# Substitutions in a minibinder against an Anaerococcus putative Se/S carrier protein

The target was the putative Se/S carrier protein-like domain-containing protein from Anaerococcus.

Target sequence, possibly a single domain: MKLVAGFDTTNDALLMENFCKNKKINGELIPVPEEFGAGCGLAFRFDDENFEKIKKILNDENISYKILKILDI

Starting binder: SIIEFLTYQIFRLLEILVKAILNEHPPAGREAKKVFDKLLAIYDTVTPQELQEAVRKIREVLAKHGIRNREFDELLNEAEKAIRELEAAQ

This is the structural model for those sequences.
Amino acid sequence: MKLVAGFDTTNDALLMENFCKNKKINGELIPVPEEFGAGCGLAFRFDDENFEKIKKILNDENISYKILKILDI
Amino acid sequence: SIIEFLTYQIFRLLEILVKAILNEHPPAGREAKKVFDKLLAIYDTVTPQELQEAVRKIREVLAKHGIRNREFDELLNEAEKAIRELEAAQ
């Protein structure tokens, strides 16, 4: 099970990637899984198991994303 | 600048696409990677026309291998959109 973020724009996806690199949060951009609706074709898969820690960091830093889902990928 | 932003965005979209093709269809992925690597070698001077040609070549690779994949198509469509925006900004 992995936490996955979806985005409205490619820019938001790239900003997430850069943010995570700077904060040393493991993850990578992937093609958007079918479970997500329309968007920019990119999603970000977090490789860290501590989903609540990740969610708190994203909210505290006001990082833009459209949706977070937990997916079996 | 908007030009630098769009150029970076296009290369990231194509890089992610090539990695995804490599994972699912290694022979097609290797061909697509050759197209991407040649494009990357001219990053600093690349034109919208060269970007469009690279997208066309990657679509030809997918067609050659009989690959039909919605996720790949969506990334290619997004790259083409960004290339059109880059062209309009110049």
């Amino acid at each position: 099970m992995k936490l996955v973020a979806g985005f409205d724009t490619t820019n938001d996806a790239l900003l997430m990637e850069n943010f995570c690199k700077n904060k040393k949060i493991n993850g990578e951009l992937i093609p958007v899984p079918e479970e997500f609706g329309a968007g920019c074709g990119l999603a970000f898969r977090f490789d860290d198991e501590n989903f609540e820690k990740i969610k708190k960091i994203l909210n505290d830093e006001n990082i833009s994303y459209k949706i977070l889902k937990i997916l079996d990928i | 600048s908007i030009i630098e932003f769009l150029t970076y965005q296009i290369f990231r979209l194509l890089e992610i696409l090539v990695k995804a093709i490599l994972n699912e269809h290694p022979p097609a992925g290797r061909e697509a990677k050759k197209v991407f690597d040649k494009l990357l070698a001219i990053y600093d001077t690349v034109t919208p026309q060269e970007l469009q040609e690279a997208v066309r070549k990657i679509r030809e690779v997918l067609a050659k291998h009989g690959i039909r994949n919605r996720e790949f198509d969506e990334l290619l469509n997004e790259a083409e959109k960004a290339i059109r925006e880059l062209e309009a900004a110049q």

All structures and outcomes here came from computer models, and none was checked by experiment.

## Candidate 1: I16->M/A20->E/E78->V

I16->M/A20->E/E78->V came out far behind the starting design in the prediction. Originally, binder I16 lay against target L29, I30 and L42, binder A20 against target P31, and binder E78 hydrogen-bonded to target T10. The variant could not be placed reliably, and no single substitution could be blamed.

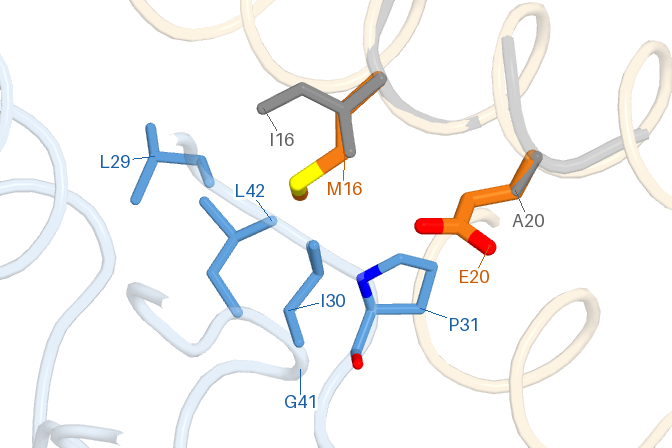
I16->M and A20->E overlaid on the earlier pose, with old side chains gray, new ones orange, and target L29, I30, P31, G41 and L42 blue. Throughout, dashed lines are the polar contacts of just the one model drawn; the description keeps to bonds found in a majority of the models.

## Candidate 2: R12->E/I16->S/E71->D

R12->E/I16->S/E71->D ranked far worse than the start, with no dependable binding mode. Binder R12 had formed a salt bridge with target E17, so reversing its charge may have caused repulsion. Serine also offered less nonpolar surface than binder I16, though the effects were not separated.

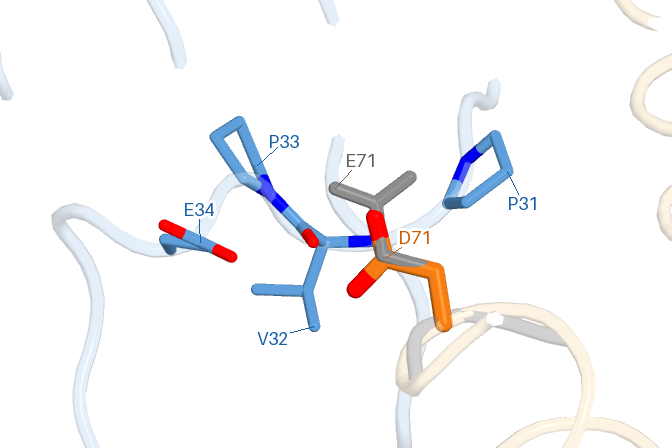
E71->D overlaid on the earlier pose, beside target P31, V32, P33 and E34.

## Candidate 3: F5->Y

F5->Y produced a large predicted loss. Binder F5, on helix 1, had rested against target N11, and adding one hydroxyl left the complex uncertain. That contact alone did not explain so large an effect.

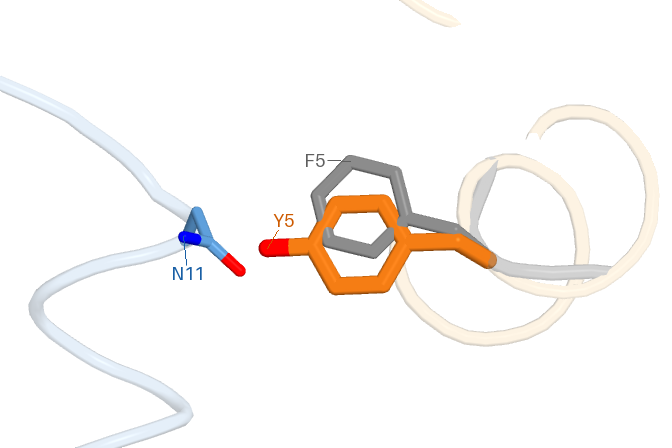
F5->Y superimposed on the earlier pose near target N11.

## Candidate 4: R12->F/L13->P/E71->K

The prediction put R12->F/L13->P/E71->K far behind the start and found no convincing placement. Binder L13 had contacted target T10 and L42. Proline there probably disturbed helix 1, while phenylalanine could not keep the salt bridge to target E17.

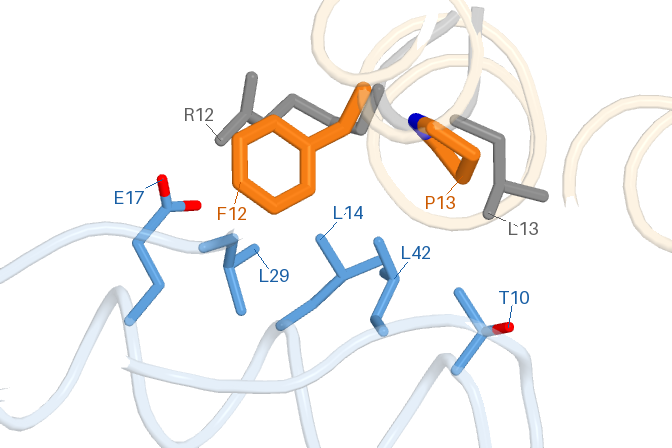
R12->F and L13->P on the earlier pose, with target T10, L14, E17, L29 and L42.

## Candidate 5: I16->Y/E78->F

With I16->Y/E78->F, the design ranked far worse and its docking was unresolved. Tyrosine may have been too bulky for the patch at target L29, I30 and L42, and phenylalanine could not replace the hydrogen bond to target T10.

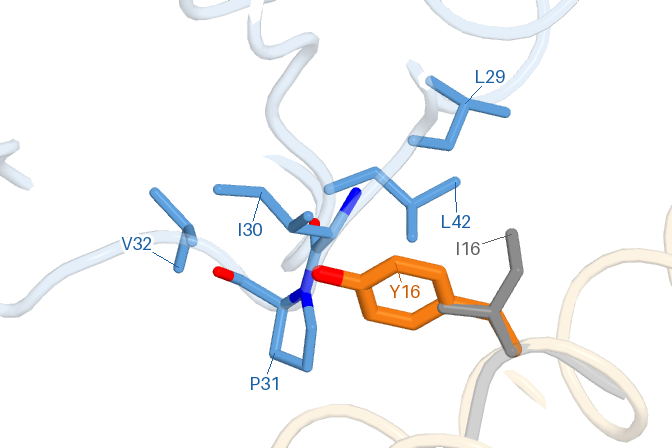
I16->Y overlaid on the earlier pose, facing target L29 through V32 and L42.

## Candidate 6: E71->W

E71->W left the ranking about level, so the start remained the current lead. Binder E71, on helix 4, had only grazed target P31 through E34. In a shifted pose, tryptophan covered target L29, I30, P31 and L42, while binder I16 lost its contacts there. New hydrogen bonds reached the backbone of target V32 and G41, but binder R12 sat near the like-charged target K21. These changes plausibly cancelled out.

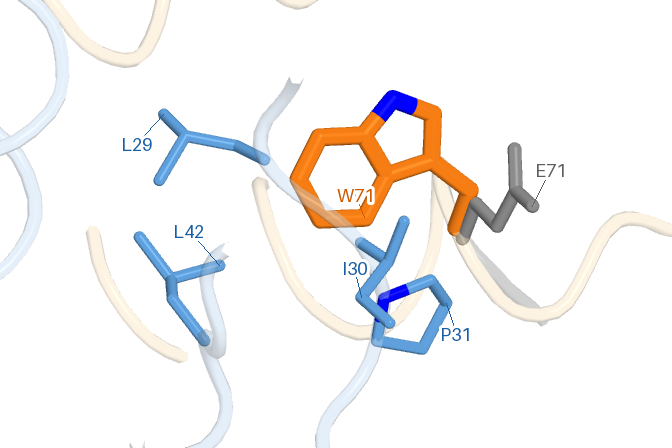
E71->W with target L29, I30, P31 and L42, the old binder superimposed on the new pose.

## Candidate 7: R12->N

On its own, R12->N brought a large predicted loss and no trustworthy pose. Asparagine is short and neutral, so it probably could not reproduce the arginine's packing on target L14 together with its charge pairing to target E17.

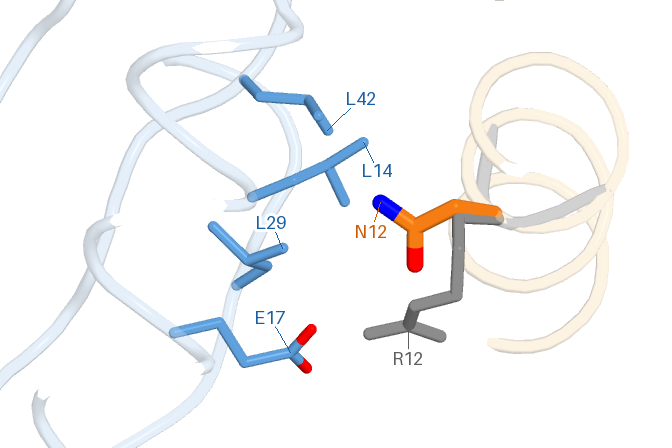
R12->N placed on the earlier pose, with target L14, E17, L29 and L42.

## Candidate 8: E71->Q

E71->Q ranked far better and became the current lead. Where glutamate had made only glancing contact, glutamine settled against target P31 and V32 and hydrogen-bonded to the V32 backbone. Its amide can donate a hydrogen bond, unlike a carboxylate, and removing a negative charge near target E34 may also have helped.

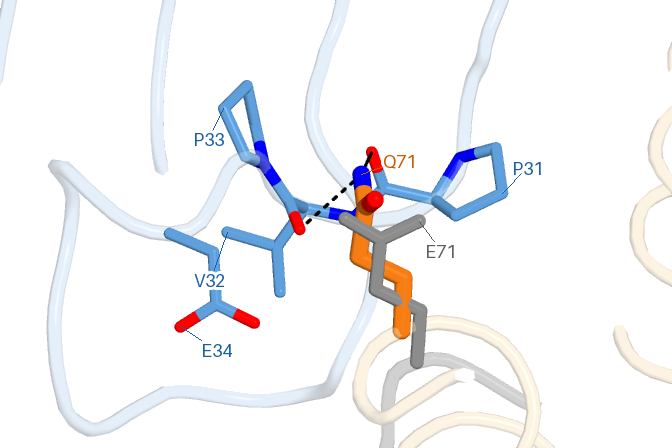
E71->Q beside target P31, V32, P33 and E34.

## Candidate 9: F5->Q/L13->T

F5->Q/L13->T fell far behind the current lead in the prediction. Binder Q5 did not maintain the phenylalanine's contact with target N11, and binder T13 only brushed target T10 and L42. Reduced packing along helix 1 was a likely cause, with each substitution's share unknown.

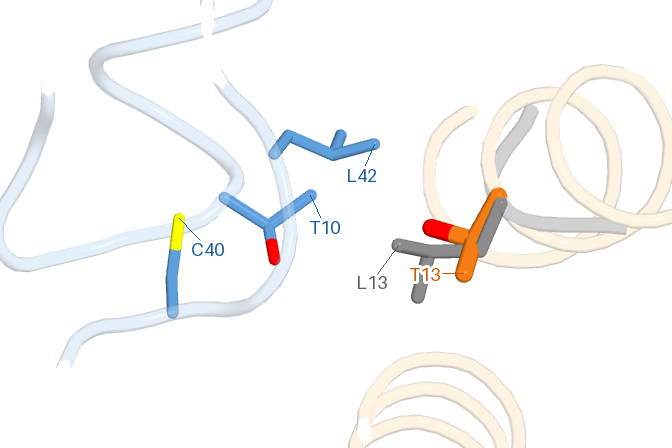
L13->T near target T10, C40 and L42.

## Candidate 10: E74->M

E74->M gave a predicted gain and was carried forward alongside Q71. Binder E74 had made no consistent contact, whereas methionine reached target V32 and G41. Its flexible, uncharged side chain apparently let helix 4 cover more of that loop.

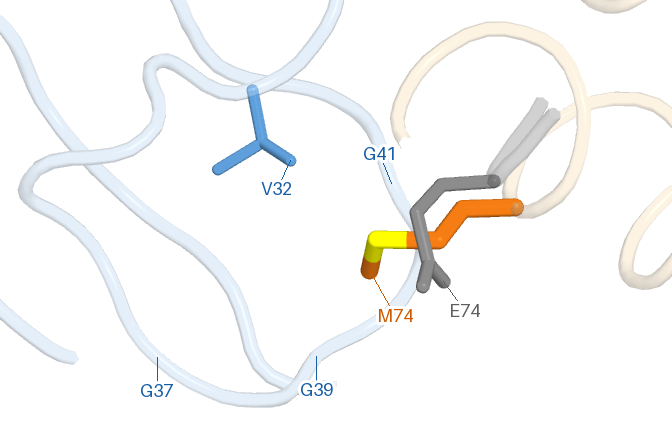
E74->M with target V32, G37, G39 and G41.

## Candidate 11: Y8->Q/L13->Q/E78->D

A large predicted loss followed Y8->Q/L13->Q/E78->D. Binder position 8 lost target L14, and position 13 kept target T10 but lost L42. The shorter binder D78 hydrogen-bonded to the backbone of target G41 in place of the T10 and C40 contacts. Any of these could have contributed.

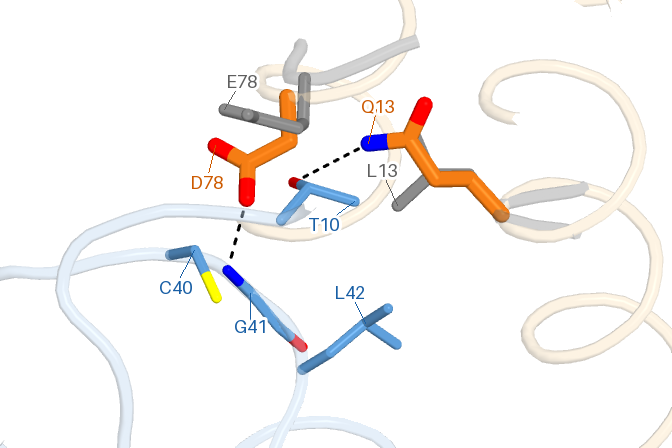
E78->D and L13->Q beside target T10, C40, G41 and L42.

## Candidate 12: R12->V/L13->F

R12->V/L13->F ranked far worse than the current lead. Both positions kept their packing partners, but the salt bridge to target E17 disappeared. Binder M74 also lost target G41, and binder E78 its hydrogen bond to target T10, perhaps because the larger ring crowded helix 4.

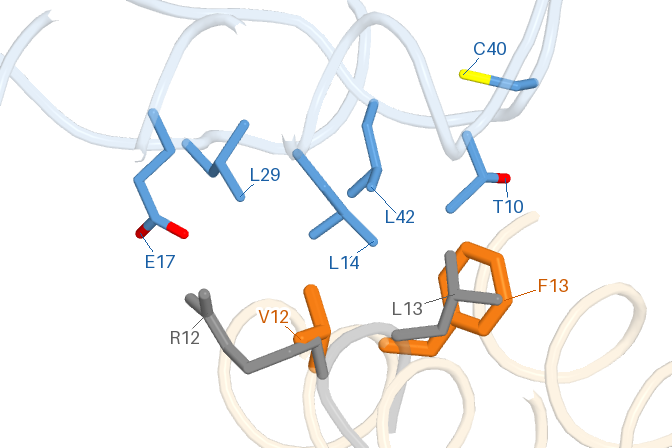
R12->V and L13->F with target T10, L14, E17, L29, C40 and L42.

## Candidate 13: E78->M

E78->M came out behind in the prediction. Methionine lay against target C40 and G41 but gave up the hydrogen bond to target T10, which suggested that the polar contact was worth more than the added packing.

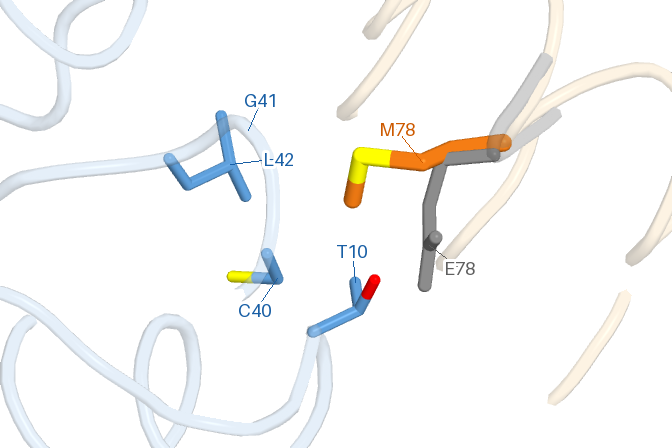
E78->M near target T10, C40, G41 and L42.

## Candidate 14: K19->Y

The design carrying K19->Y ranked worse. Binder K19, on helix 1, had paired with target E28, while tyrosine found no lasting partner. Losing that salt bridge was the simplest explanation.

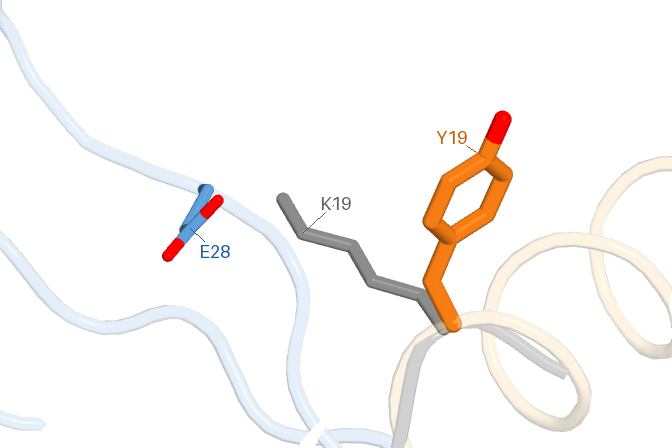
K19->Y and target E28.

## Candidate 15: I16->V/A82->L

I16->V/A82->L came out ahead in the prediction and became the current lead. Binder V16 retained target L29, I30 and L42 and added P31. On helix 4, binder L82 reached target T10, where alanine had made no regular contact, and binder Q9 gained a hydrogen bond to the target N11 backbone. A closer nonpolar fit seemed likely, but neither substitution was tested alone.

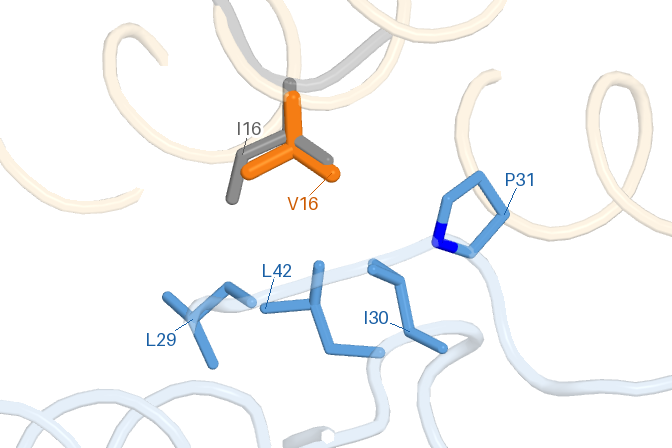
I16->V facing target L29, I30, P31 and L42.

## Candidate 16: L13->V/Q71->S/M74->R

L13->V/Q71->S/M74->R yielded a predicted gain, and all three were kept. Binder S71 touched target P31 and hydrogen-bonded to the V32 backbone. Binder R74 stayed against target V32, trading methionine's contacts with A38 and G41 for hydrogen bonds to the F36 and G37 backbone, a good match for arginine's several donors. Binder R70 and F72 picked up target E34 and P31, respectively. Together these may have outweighed binder V13 only skimming target T10 and L42.

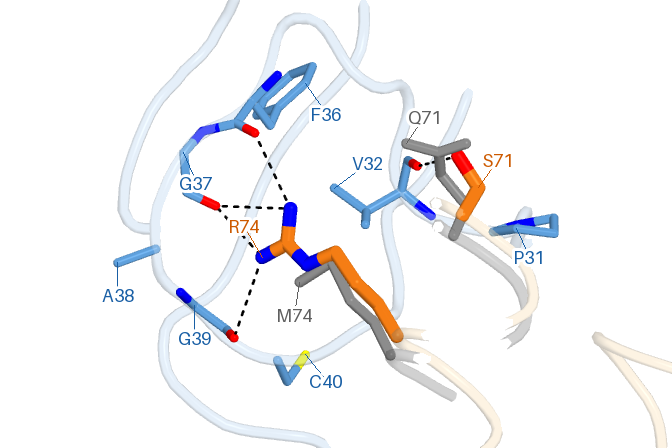
M74->R and Q71->S with target P31, V32 and F36 through C40.

## Candidate 17: A20->L

A20->L ranked far worse than the current lead. Leucine still touched target P31, but binder V16 lost target I30, binder R70 lost target E34, and binder S71 lost its hydrogen bond to target V32. Despite new contacts at target N11 and G41, the extra bulk appeared to push the interface out of register.

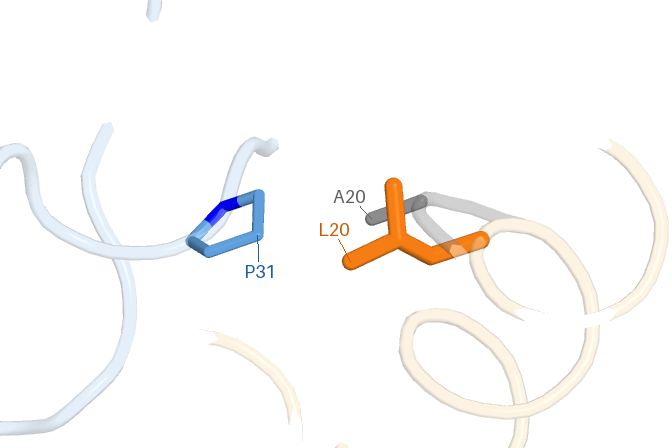
A20->L beside target P31.

## The final design and what the target wants

Candidate 16 was the best overall, ranking far better than the start with a confidently predicted interface. It carried L13->V/I16->V/E71->S/E74->R/A82->L.

Final sequence: SIIEFLTYQIFRVLEVLVKAILNEHPPAGREAKKVFDKLLAIYDTVTPQELQEAVRKIREVLAKHGIRNRSFDRLLNEAEKLIRELEAAQ

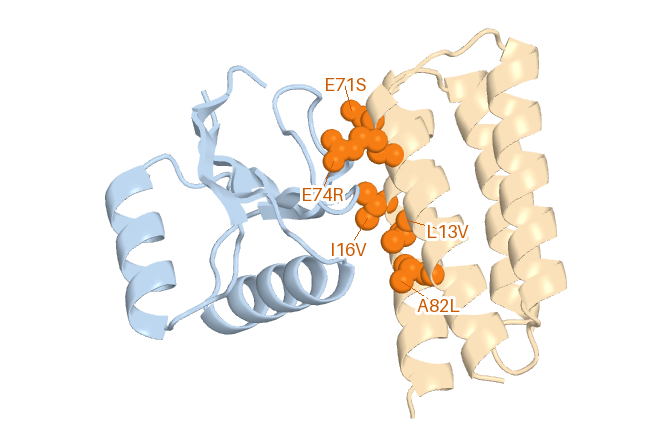
The final complex, with the target pale blue, the binder pale orange and side chains that differ from the start as orange spheres.

On binder helix 1, the predictions favored positive charges at 12 and 19 to meet target E17 and E28. They also favored a compact aliphatic residue at 16 against target L29, I30 and L42, and a small one at 20 against target P31. Every lead had leucine or valine at binder position 13, and kept F5, Y8 and Q9 against the target helix bearing T10, N11 and L14.

On binder helix 4, they favored a neutral hydrogen-bonding residue at 71 for the target V32 backbone, a long methionine or arginine at 74 along the target loop, and glutamate at 78 for target T10. Binder L75, never varied, covered target P31, G41 and L42, and binder L82 added packing on target T10.

The substitutions the predictions most clearly disfavored were tyrosine at binder position 5, leucine at 20, and those removing either salt bridge or the hydrogen bond from binder E78. Polar or aromatic residues at binder 13 and 16, and proline at 13, also looked worth avoiding, although they were seen only in combinations.